# Reading an antibody interface with a DUF952 protein, mutation by mutation

The starting design was an antibody Fv set against a largely loop-built surface of a DUF952 domain-containing protein from the Terrabacteria group. Every structure and every effect on binding described here came from computation, not experiment.

Target: MILHITTAAEWAAAQALGDYHLDTLDSEGFIHCSTPEQVLGPANALYRGRTGLVLLVIAPARLSSPLVYEDCYEAGETFPHIYGPLNLDAVTQVVPFPPRPDGTFQLPPDLGHSDGQSRLPHSGV

Starting design: VH: EVQLVQSGAEVKKPGESLKISCKGSGYTRNVLGGGWVRQMPGKGLEWMGLIRPKNLRPEYSPSFQGQVTISADKSITTAYLQWSSLKASDTAMYYCARSQRDEDEYYYSWGQGTLVTVSS VL: DIVMTQTPLSSPVTLGQPASISCRSSQSVLNFIGKDMLSWLQQRPGQPPRLLIYEASNRASGVPDRFSGSGAGTDFTLKISRVEAEDVGVYYCMQSYTFRYTFGGGTKVEIK

Here is the predicted structure of the unmutated complex.
């Protein structure tokens, strides 16, 4: 599985429109994703203290757009990038992703478990 | 640390082809990318393009797309810059550069330069 | 492409005095892993470029501590605390945020 950090508001808008399309897709040509082992790096670097976030859990086999693992960041490791719109049926779970009291993040404990209720955002306000 | 050694200076006529090389000596575990830089006489640095080690796919700056070919061997030990038909305006110094990481150390190594002179 | 605007174009400096060079990018160079992909290069007369600073503020190996980088996002500064004779040359900022790297126009540092 791969993960994408977004807001509950953006996810709700995507469900209303029928696909997920980000500003980074228009400006960079792909959607930024992470593996479970990688996601806390970007989360803590870019989203520290932010509420209203969710993780989109994505099944690579269901993607309609190309998935490319590449290092665009001089990180010394590859990251998954989706080159095109994210089809909603590739999202198998939507998990609340609130910061801890110190503003940092941790992996949700139920990540990767299919329960059929992953579309509800966390209200971490 | 990797040292980059470029092929020697070239004197060419317009319309001739040319392929110059950049060879890394020494190994590191994580070559992050390698690229080519043009410096016209008395001018600043211009990025031409790069090649990524994983898929060997070149990425060009717009002014150089279709003007040159960037390639490398499978290990990215040697990178190449190639023209099919040189112009007098190709007269410049050409540098190769390579970013890499060895544990905590970040390196951005530069070759010594290859002077290309194209004159009728 | 990301435009890098570098000022001043020329910085004549008295030996032992500080120099400060500014670089501004047309968009943020802060990447997905939280690093500002901004480097500073030195090119001494007749030599290839040399890395001084990477990720906005990290000195490359072997670079004297009189060189320091600062800034974030779009605005970056290279400082030389006490200019020495060997610091004469042209200094470039470079962004590596995209694979279409771009350079600033260069700043010539010279002793007056």
């Amino acid at each position: 599985m791969i993960l994408h950090i977004t807001t509950a508001a953006e996810w709700a808008a995507a469900q209303a429109l029928g696909d997920y399309h980000l500003d980074t897709l228009d400006s960079e040509g792909f959607i930024h994703c992470s593996t479970p082992e990688q996601v806390l790096g970007p989360a803590n670097a870019l989203y520290r203290g932010r509420t209203g976030l969710v993780l989109l859990v994505i099944a690579p086999a269901r993607l309609s757009s190309p998935l490319v693992y590449e290092d665009c960041y001089e990180a010394g490791e590859t990251f998954p990038h989706i080159y095109g719109p994210l089809n909603l049926d590739a999202v198998t779970q939507v998990v609340p992703f609130p910061p801890r009291p110190d503003g940092t993040f941790q992996l949700p404990p139920d990540l990767g478990h299919s329960d059929g209720q992953s579309r509800l955002p966390h209200s971490g306000v | 640390e990797v040292q980059l050694v470029q092929s020697g200076a070239e004197v060419k006529k317009p319309g001739e082809s040319l392929k110059i090389s950049c060879k890394g000596s020494g190994y590191t575990r994580n070559v992050l990318g390698g690229g080519w830089v043009r410096q016209m006489p008395g001018k600043g640095l211009e990025w031409m393009g790069l090649i990524r080690p994983k898929n060997l796919r070149p990425e060009y700056s717009p002014s150089f797309q279709g003007q040159v070919t960037i390639s490398a061997d499978k290990s990215i030990t040697t990178a190449y810059l190639q023209w099919s038909s040189l112009k007098a305006s190709d007269t410049a110094m050409y540098y190769c550069a390579r970013s890499q990481r060895d544990e905590d150390e970040y390196y951005y190594s530069w070759g010594q330069g290859t002077l290309v002179t194209v004159s009728s | 492409d990301i435009v890098m605007t570098q000022t001043p174009l020329s910085s004549p400096v008295t030996l032992g005095q500080p120099a400060s060079i500014s670089c501004r990018s047309s968009q943020s160079v802060l990447n997905f892993i939280g690093k500002d992909m901004l480097s500073w290069l030195q090119q001494r007369p007749g030599q290839p470029p040399r890395l001084l600073i990477y990720e906005a503020s990290n000195r490359a190996s072997g670079v004297p501590d009189r060189f320091s980088g600062s800034g974030a996002g779009t605005d970056f500064t290279l400082k030389i605390s006490r200019v020495e004779a060997e610091d004469v040359g042209v200094y470039y900022c470079m962004q590596s945020y995209t694979f279409r790297y771009t350079f600033g126009g260069g700043t010539k540092v010279e002793i007056k």

HC and LC mark the binder's heavy and light chains, each numbered sequentially rather than by an antibody scheme.

The heavy chain faced acidic residues. HC R52 formed a salt bridge with target E70, while HC S99 and Y106 hydrogen-bonded to target E74 and HC R101 to its backbone. The light chain supplied most of the nonpolar contact: LC F32 and I33 lay against target Y73 and F79, LC L30 against target L46, and LC F99 against target C72. LC Y97 hydrogen-bonded to target E28.

Each round was built on, and compared with, the best design so far, called the reference.

## Round 1: HC Y106→H

HC Y106, in CDR-H3, both packed against target E74 and hydrogen-bonded to it. With the reference as the baseline, histidine lowered predicted affinity. It kept the packing but lost the hydrogen bond, probably because it is too short to stand in for the tyrosine hydroxyl. A new bond from HC Y108 to target E74 apparently did not compensate.

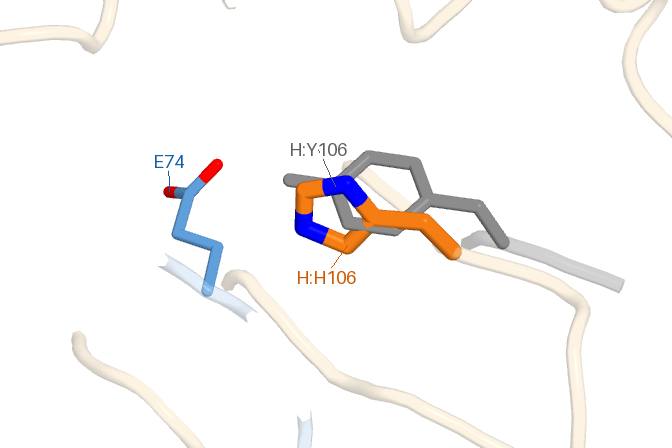
HC Y106→H beside target E74, with the old side chain in gray, the new one in orange and the target in blue. In every panel, a dashed line is a polar contact in that particular model; only those that persist from model to model count as bonds in the text.

## Round 2: HC R52→M

This CDR-H2 mutation removed the charge that paired with target E70. With methionine in place, the target was predicted to be engaged about as well as by the reference, which was kept. Methionine only grazed target D71, suggesting that the salt bridge was worth little, as is common when water competes for the charges.

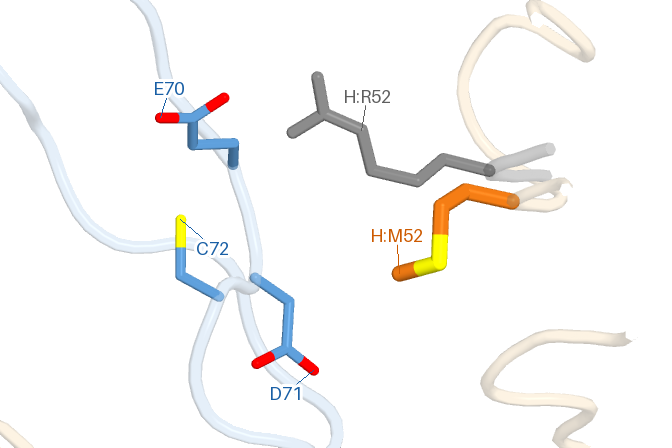
HC R52→M with target E70, D71 and C72.

## Round 3: HC R52→H, HC Y106→V and LC L30→V

The original residues contacted target E70, E74 and L46, respectively. Predicted binding under the three mutations was severely impaired. The variant could not be placed reliably on the target. Shortening three contacting side chains may have removed too much support, but their separate costs are unknown.

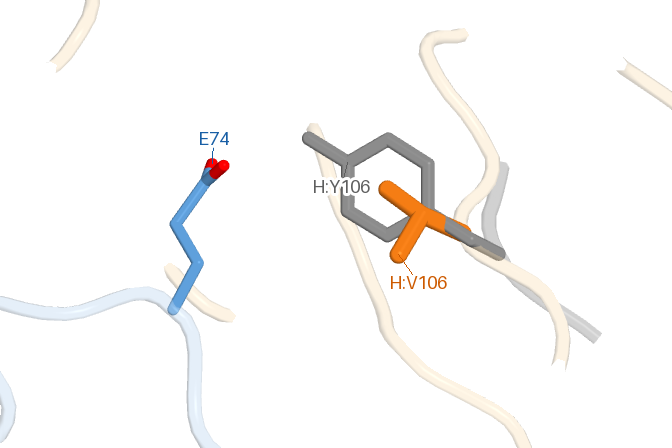
HC Y106→V near target E74, with the variant laid onto the reference pose.

## Round 4: HC N30→Y

HC N30, in CDR-H1, had no consistent contact with the target. The predicted effect of tyrosine was weaker binding. No dependable pose emerged, and the contacts do not explain the loss.

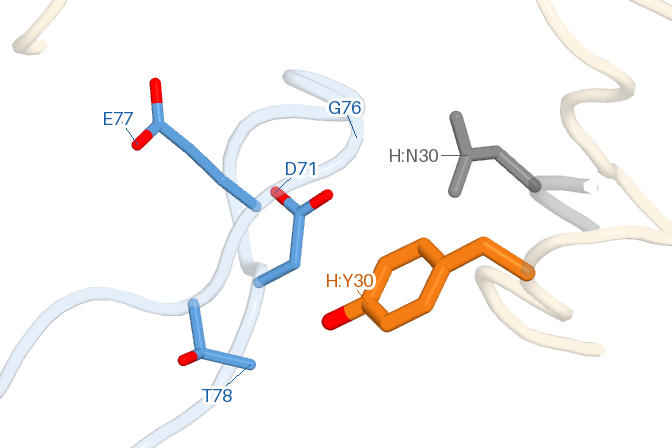
HC N30→Y with target D71, G76, E77 and T78.

## Round 5: LC I33→Y

LC I33, in CDR-L1, nestled against target Y73, A75 and F79. Relative to the reference, tyrosine sharply lowered computed affinity. The binding geometry became uncertain. A plausible reading is that a long, rigid ring with a polar tip fitted poorly in a space suited to a compact aliphatic group.

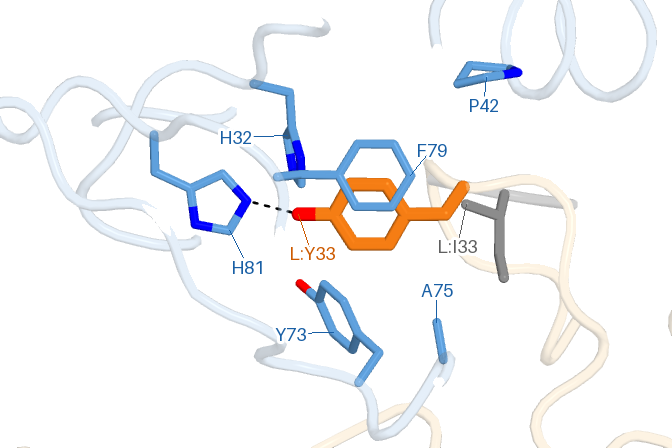
LC I33→Y among target H32, P42, Y73, A75, F79 and H81.

## Round 6: HC L32→N

HC L32, in CDR-H1, rested on target E74. With asparagine there, the target was engaged about as well in the model, and the reference stood. Asparagine merely brushed target D71, so the leucine's packing probably contributed little.

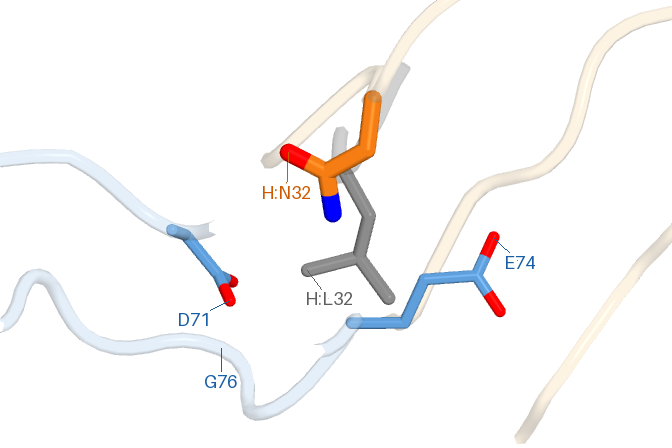
HC L32→N with target D71, E74 and G76.

## Round 7: HC R52→N

The arginine paired with target E70 was exchanged for a short, neutral amide. Modelled binding was greatly impaired, and no trustworthy pose resulted. Lost charge alone is an unlikely cause, since methionine had been tolerated. Side-chain length and flexibility may have mattered more.

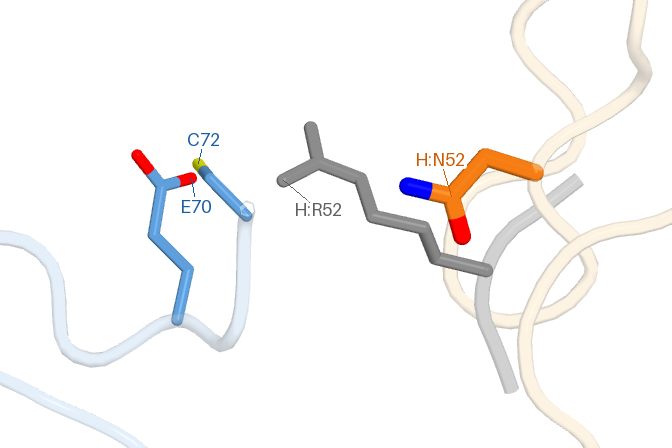
HC R52→N beside target E70 and C72.

## Round 8: HC N30→K

Lysine replaced the CDR-H1 asparagine that lacked a steady partner on the target. The expected effect was weaker binding. The pose was again unresolved, leaving no contacts to interpret. Since both tyrosine and lysine fared worse, asparagine may have helped shape its own loop.

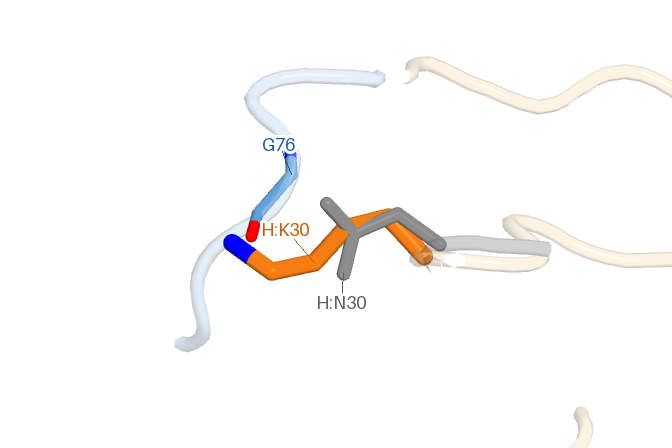
HC N30→K near target G76, with the variant superimposed on the reference pose.

## Round 9: LC M37→R

LC M37, in CDR-L1, packed against target E74. Measured against the reference as a computed baseline, arginine raised predicted affinity. It retained the packing and added a salt bridge to the same glutamate. Its aliphatic stem probably did methionine's job while its positive tip complemented the carboxylate. This variant became the reference.

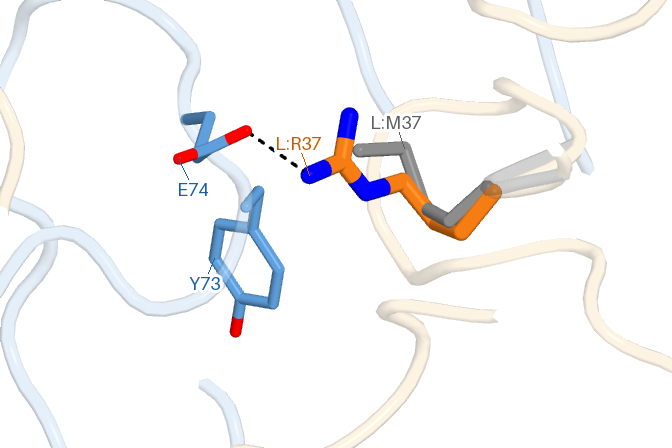
LC M37→R with target Y73 and E74.

## Round 10: LC F32→N, LC G34→Y and LC F99→W

In CDR-L1, LC F32 contacted target H32, P42, Y73 and F79, and LC G34 skimmed target A45 and L46. LC F99, in CDR-L3, lay on target C72. With all three replaced, the target was predicted to be engaged far worse than by the reference. No reliable pose was found. Lost aromatic packing, crowding from the larger residues or both could have been responsible.

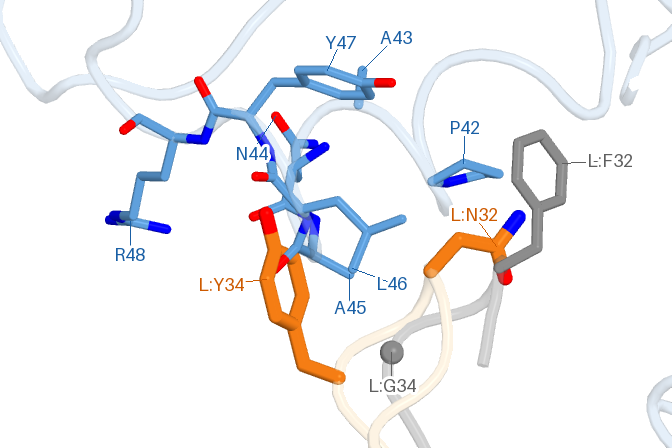
LC F32→N and LC G34→Y laid onto the reference pose, beside target residues P42 through R48.

## Round 11: HC K54→D

HC K54, in CDR-H2, made only glancing contact with target Y69 and T78. Predicted binding with aspartate was improved, and the mutation joined LC R37 in the reference. Aspartate hydrogen-bonded to the backbone of target D71, although HC R101 lost its bond to the backbone of target E74. An acid seems an odd fit for an acidic loop, but a short carboxylate can accept a bond from a backbone amide, and that local geometry probably counted for more than overall charge.

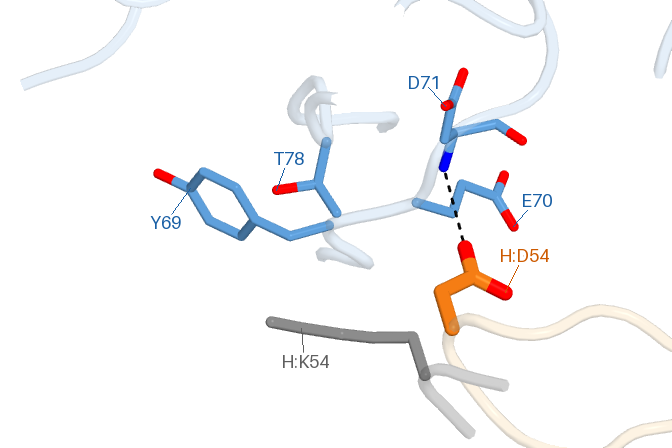
HC K54→D with target Y69, E70, D71 and T78.

## Round 12: LC I33→L

The isoleucine touching target Y73, A75 and F79 was swapped for its isomer. The computed effect was binding neither notably stronger nor weaker, so the reference was retained. Leucine reached target P42 in place of A75 and kept both aromatic partners, while LC F32 lost contact with target F79. The patch seemed to accommodate a similarly sized aliphatic residue by redistributing its packing.

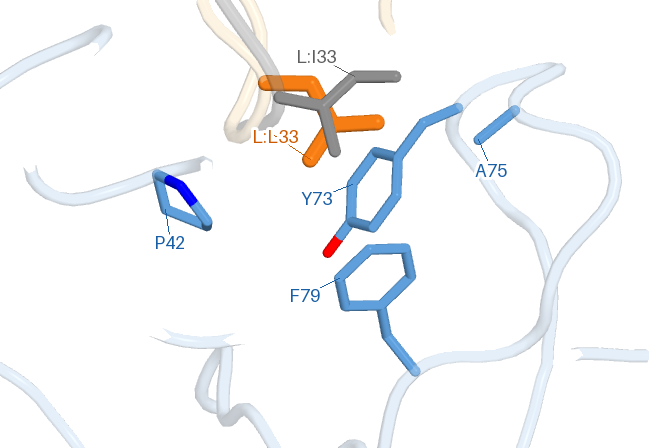
LC I33→L among target P42, Y73, A75 and F79.

## Round 13: LC F32→L

The ring of LC F32 sat among target H32, C33, P42, Y73 and F79. Compared with the reference, leucine lowered predicted affinity by a wide margin. The pose shifted, leaving leucine against target T24 and Y73, while LC L30 lost its packing on target L46 and LC R37 its packing on target E74. Hydrophobicity alone appeared insufficient, and the broad, flat ring probably helped seat the whole loop.

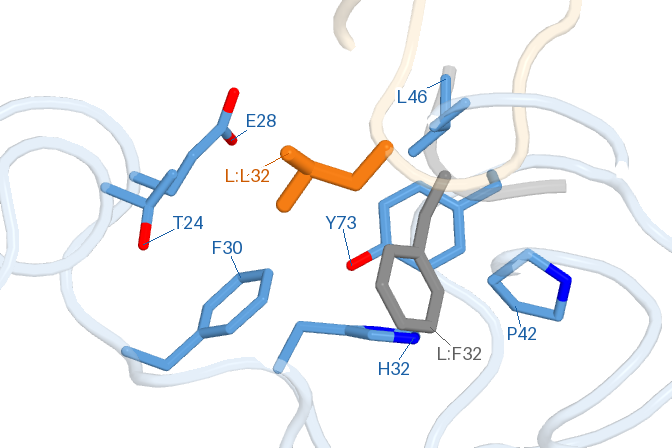
LC F32→L with target T24, E28, F30, H32, P42, L46 and Y73.

## Round 14: HC D54→K, LC R37→M and LC Y97→L

HC D54 bonded to the backbone of target D71, and LC R37 paired with target E74. LC Y97, in CDR-L3, only lightly touched target E28 and C72 in this reference. With the three mutations in place, modelled engagement was far worse. Neither HC K54 nor LC L97 held a steady contact, and LC M37 packed on target E74 without a salt bridge, though HC R101 regained its backbone bond there. Undoing two favorable mutations plausibly contributed, but the share of LC Y97→L could not be separated.

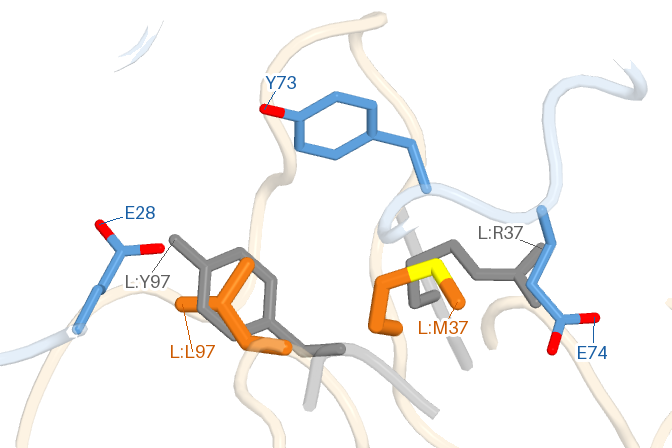
LC R37→M and LC Y97→L with target E28, Y73 and E74.

## Round 15: HC R52→K

HC R52 packed against target E70 as well as forming its salt bridge. Predicted binding with lysine was essentially preserved, and the reference did not change. Lysine instead hydrogen-bonded to the backbone of target D71, and HC R101 recovered its bond to the backbone of target E74. This fitted the idea that a long, flexible side chain mattered more here than a particular ion pair.

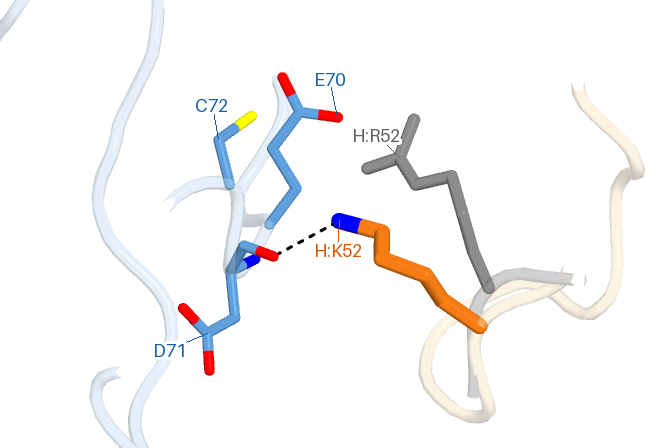
HC R52→K with target E70, D71 and C72.

## Round 16: LC I33→L, LC R37→M and LC T98→L

LC I33 lay against target Y73, A75 and F79, LC R37 paired with target E74, and LC T98, in CDR-L3, had no stable partner. The predicted effect of the combination was stronger binding, and it became the reference.

LC L98 now packed against target E28, F30, C72 and Y73, and LC L33 against target P42, Y73 and F79. LC M37 kept the packing on target E74 without the salt bridge, while LC Y101 gained a hydrogen bond to that glutamate. The added contacts may have outweighed the lost ion pair, but LC T98→L was never tried alone, so the gain belongs to the combination.

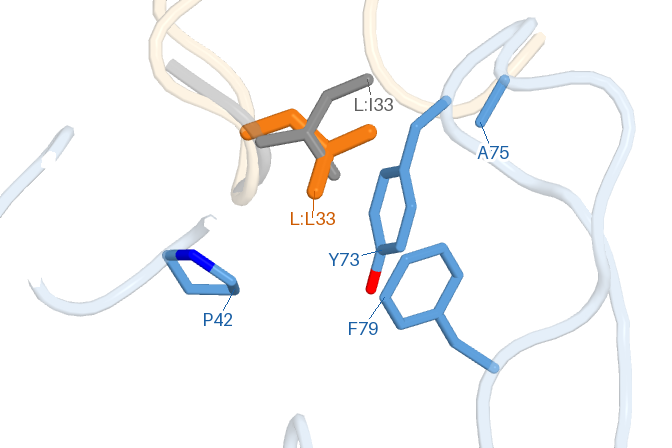
LC I33→L beside target P42, Y73, A75 and F79.

## The resulting design

The round 16 variant was the best overall, with far better predicted binding than the start. It carried HC K54→D, LC I33→L and LC T98→L, with LC position 37 back at methionine.

Final design: VH: EVQLVQSGAEVKKPGESLKISCKGSGYTRNVLGGGWVRQMPGKGLEWMGLIRPDNLRPEYSPSFQGQVTISADKSITTAYLQWSSLKASDTAMYYCARSQRDEDEYYYSWGQGTLVTVSS VL: DIVMTQTPLSSPVTLGQPASISCRSSQSVLNFLGKDMLSWLQQRPGQPPRLLIYEASNRASGVPDRFSGSGAGTDFTLKISRVEAEDVGVYYCMQSYLFRYTFGGGTKVEIK

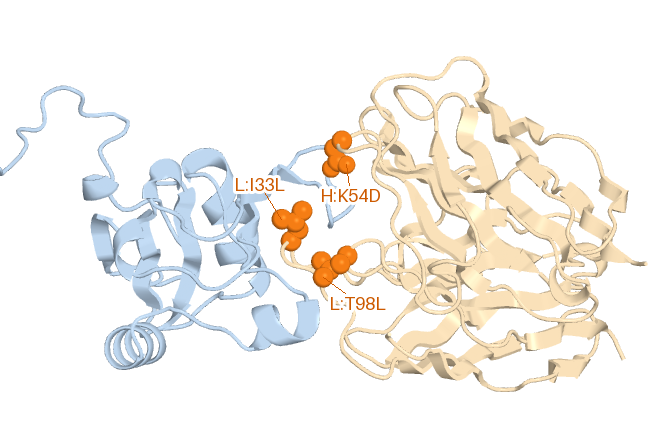
The whole final complex, with the target in pale blue, the binder in pale orange and side chains that differ from the start as orange spheres.

## What this target wants from a binder

The predictions favor closely fitted nonpolar packing around target Y73: phenylalanine at LC 32, isoleucine or leucine at LC 33 and, within the final combination, leucine at LC 98.

Along the target's acidic stretch, they favor well-placed polar groups: tyrosine at HC 106 for target E74 and aspartate at HC 54 for the backbone of target D71. Arginine at LC 37 helped on its own, though the best design did without it. HC 52 appears to need length, with arginine, lysine or methionine all serving, while HC 32 accepted leucine or asparagine.

The predictions argue against leucine at LC 32, tyrosine at LC 33, asparagine at HC 52 and histidine at HC 106. They also favor keeping HC N30 over tyrosine or lysine, even though it made no steady contact.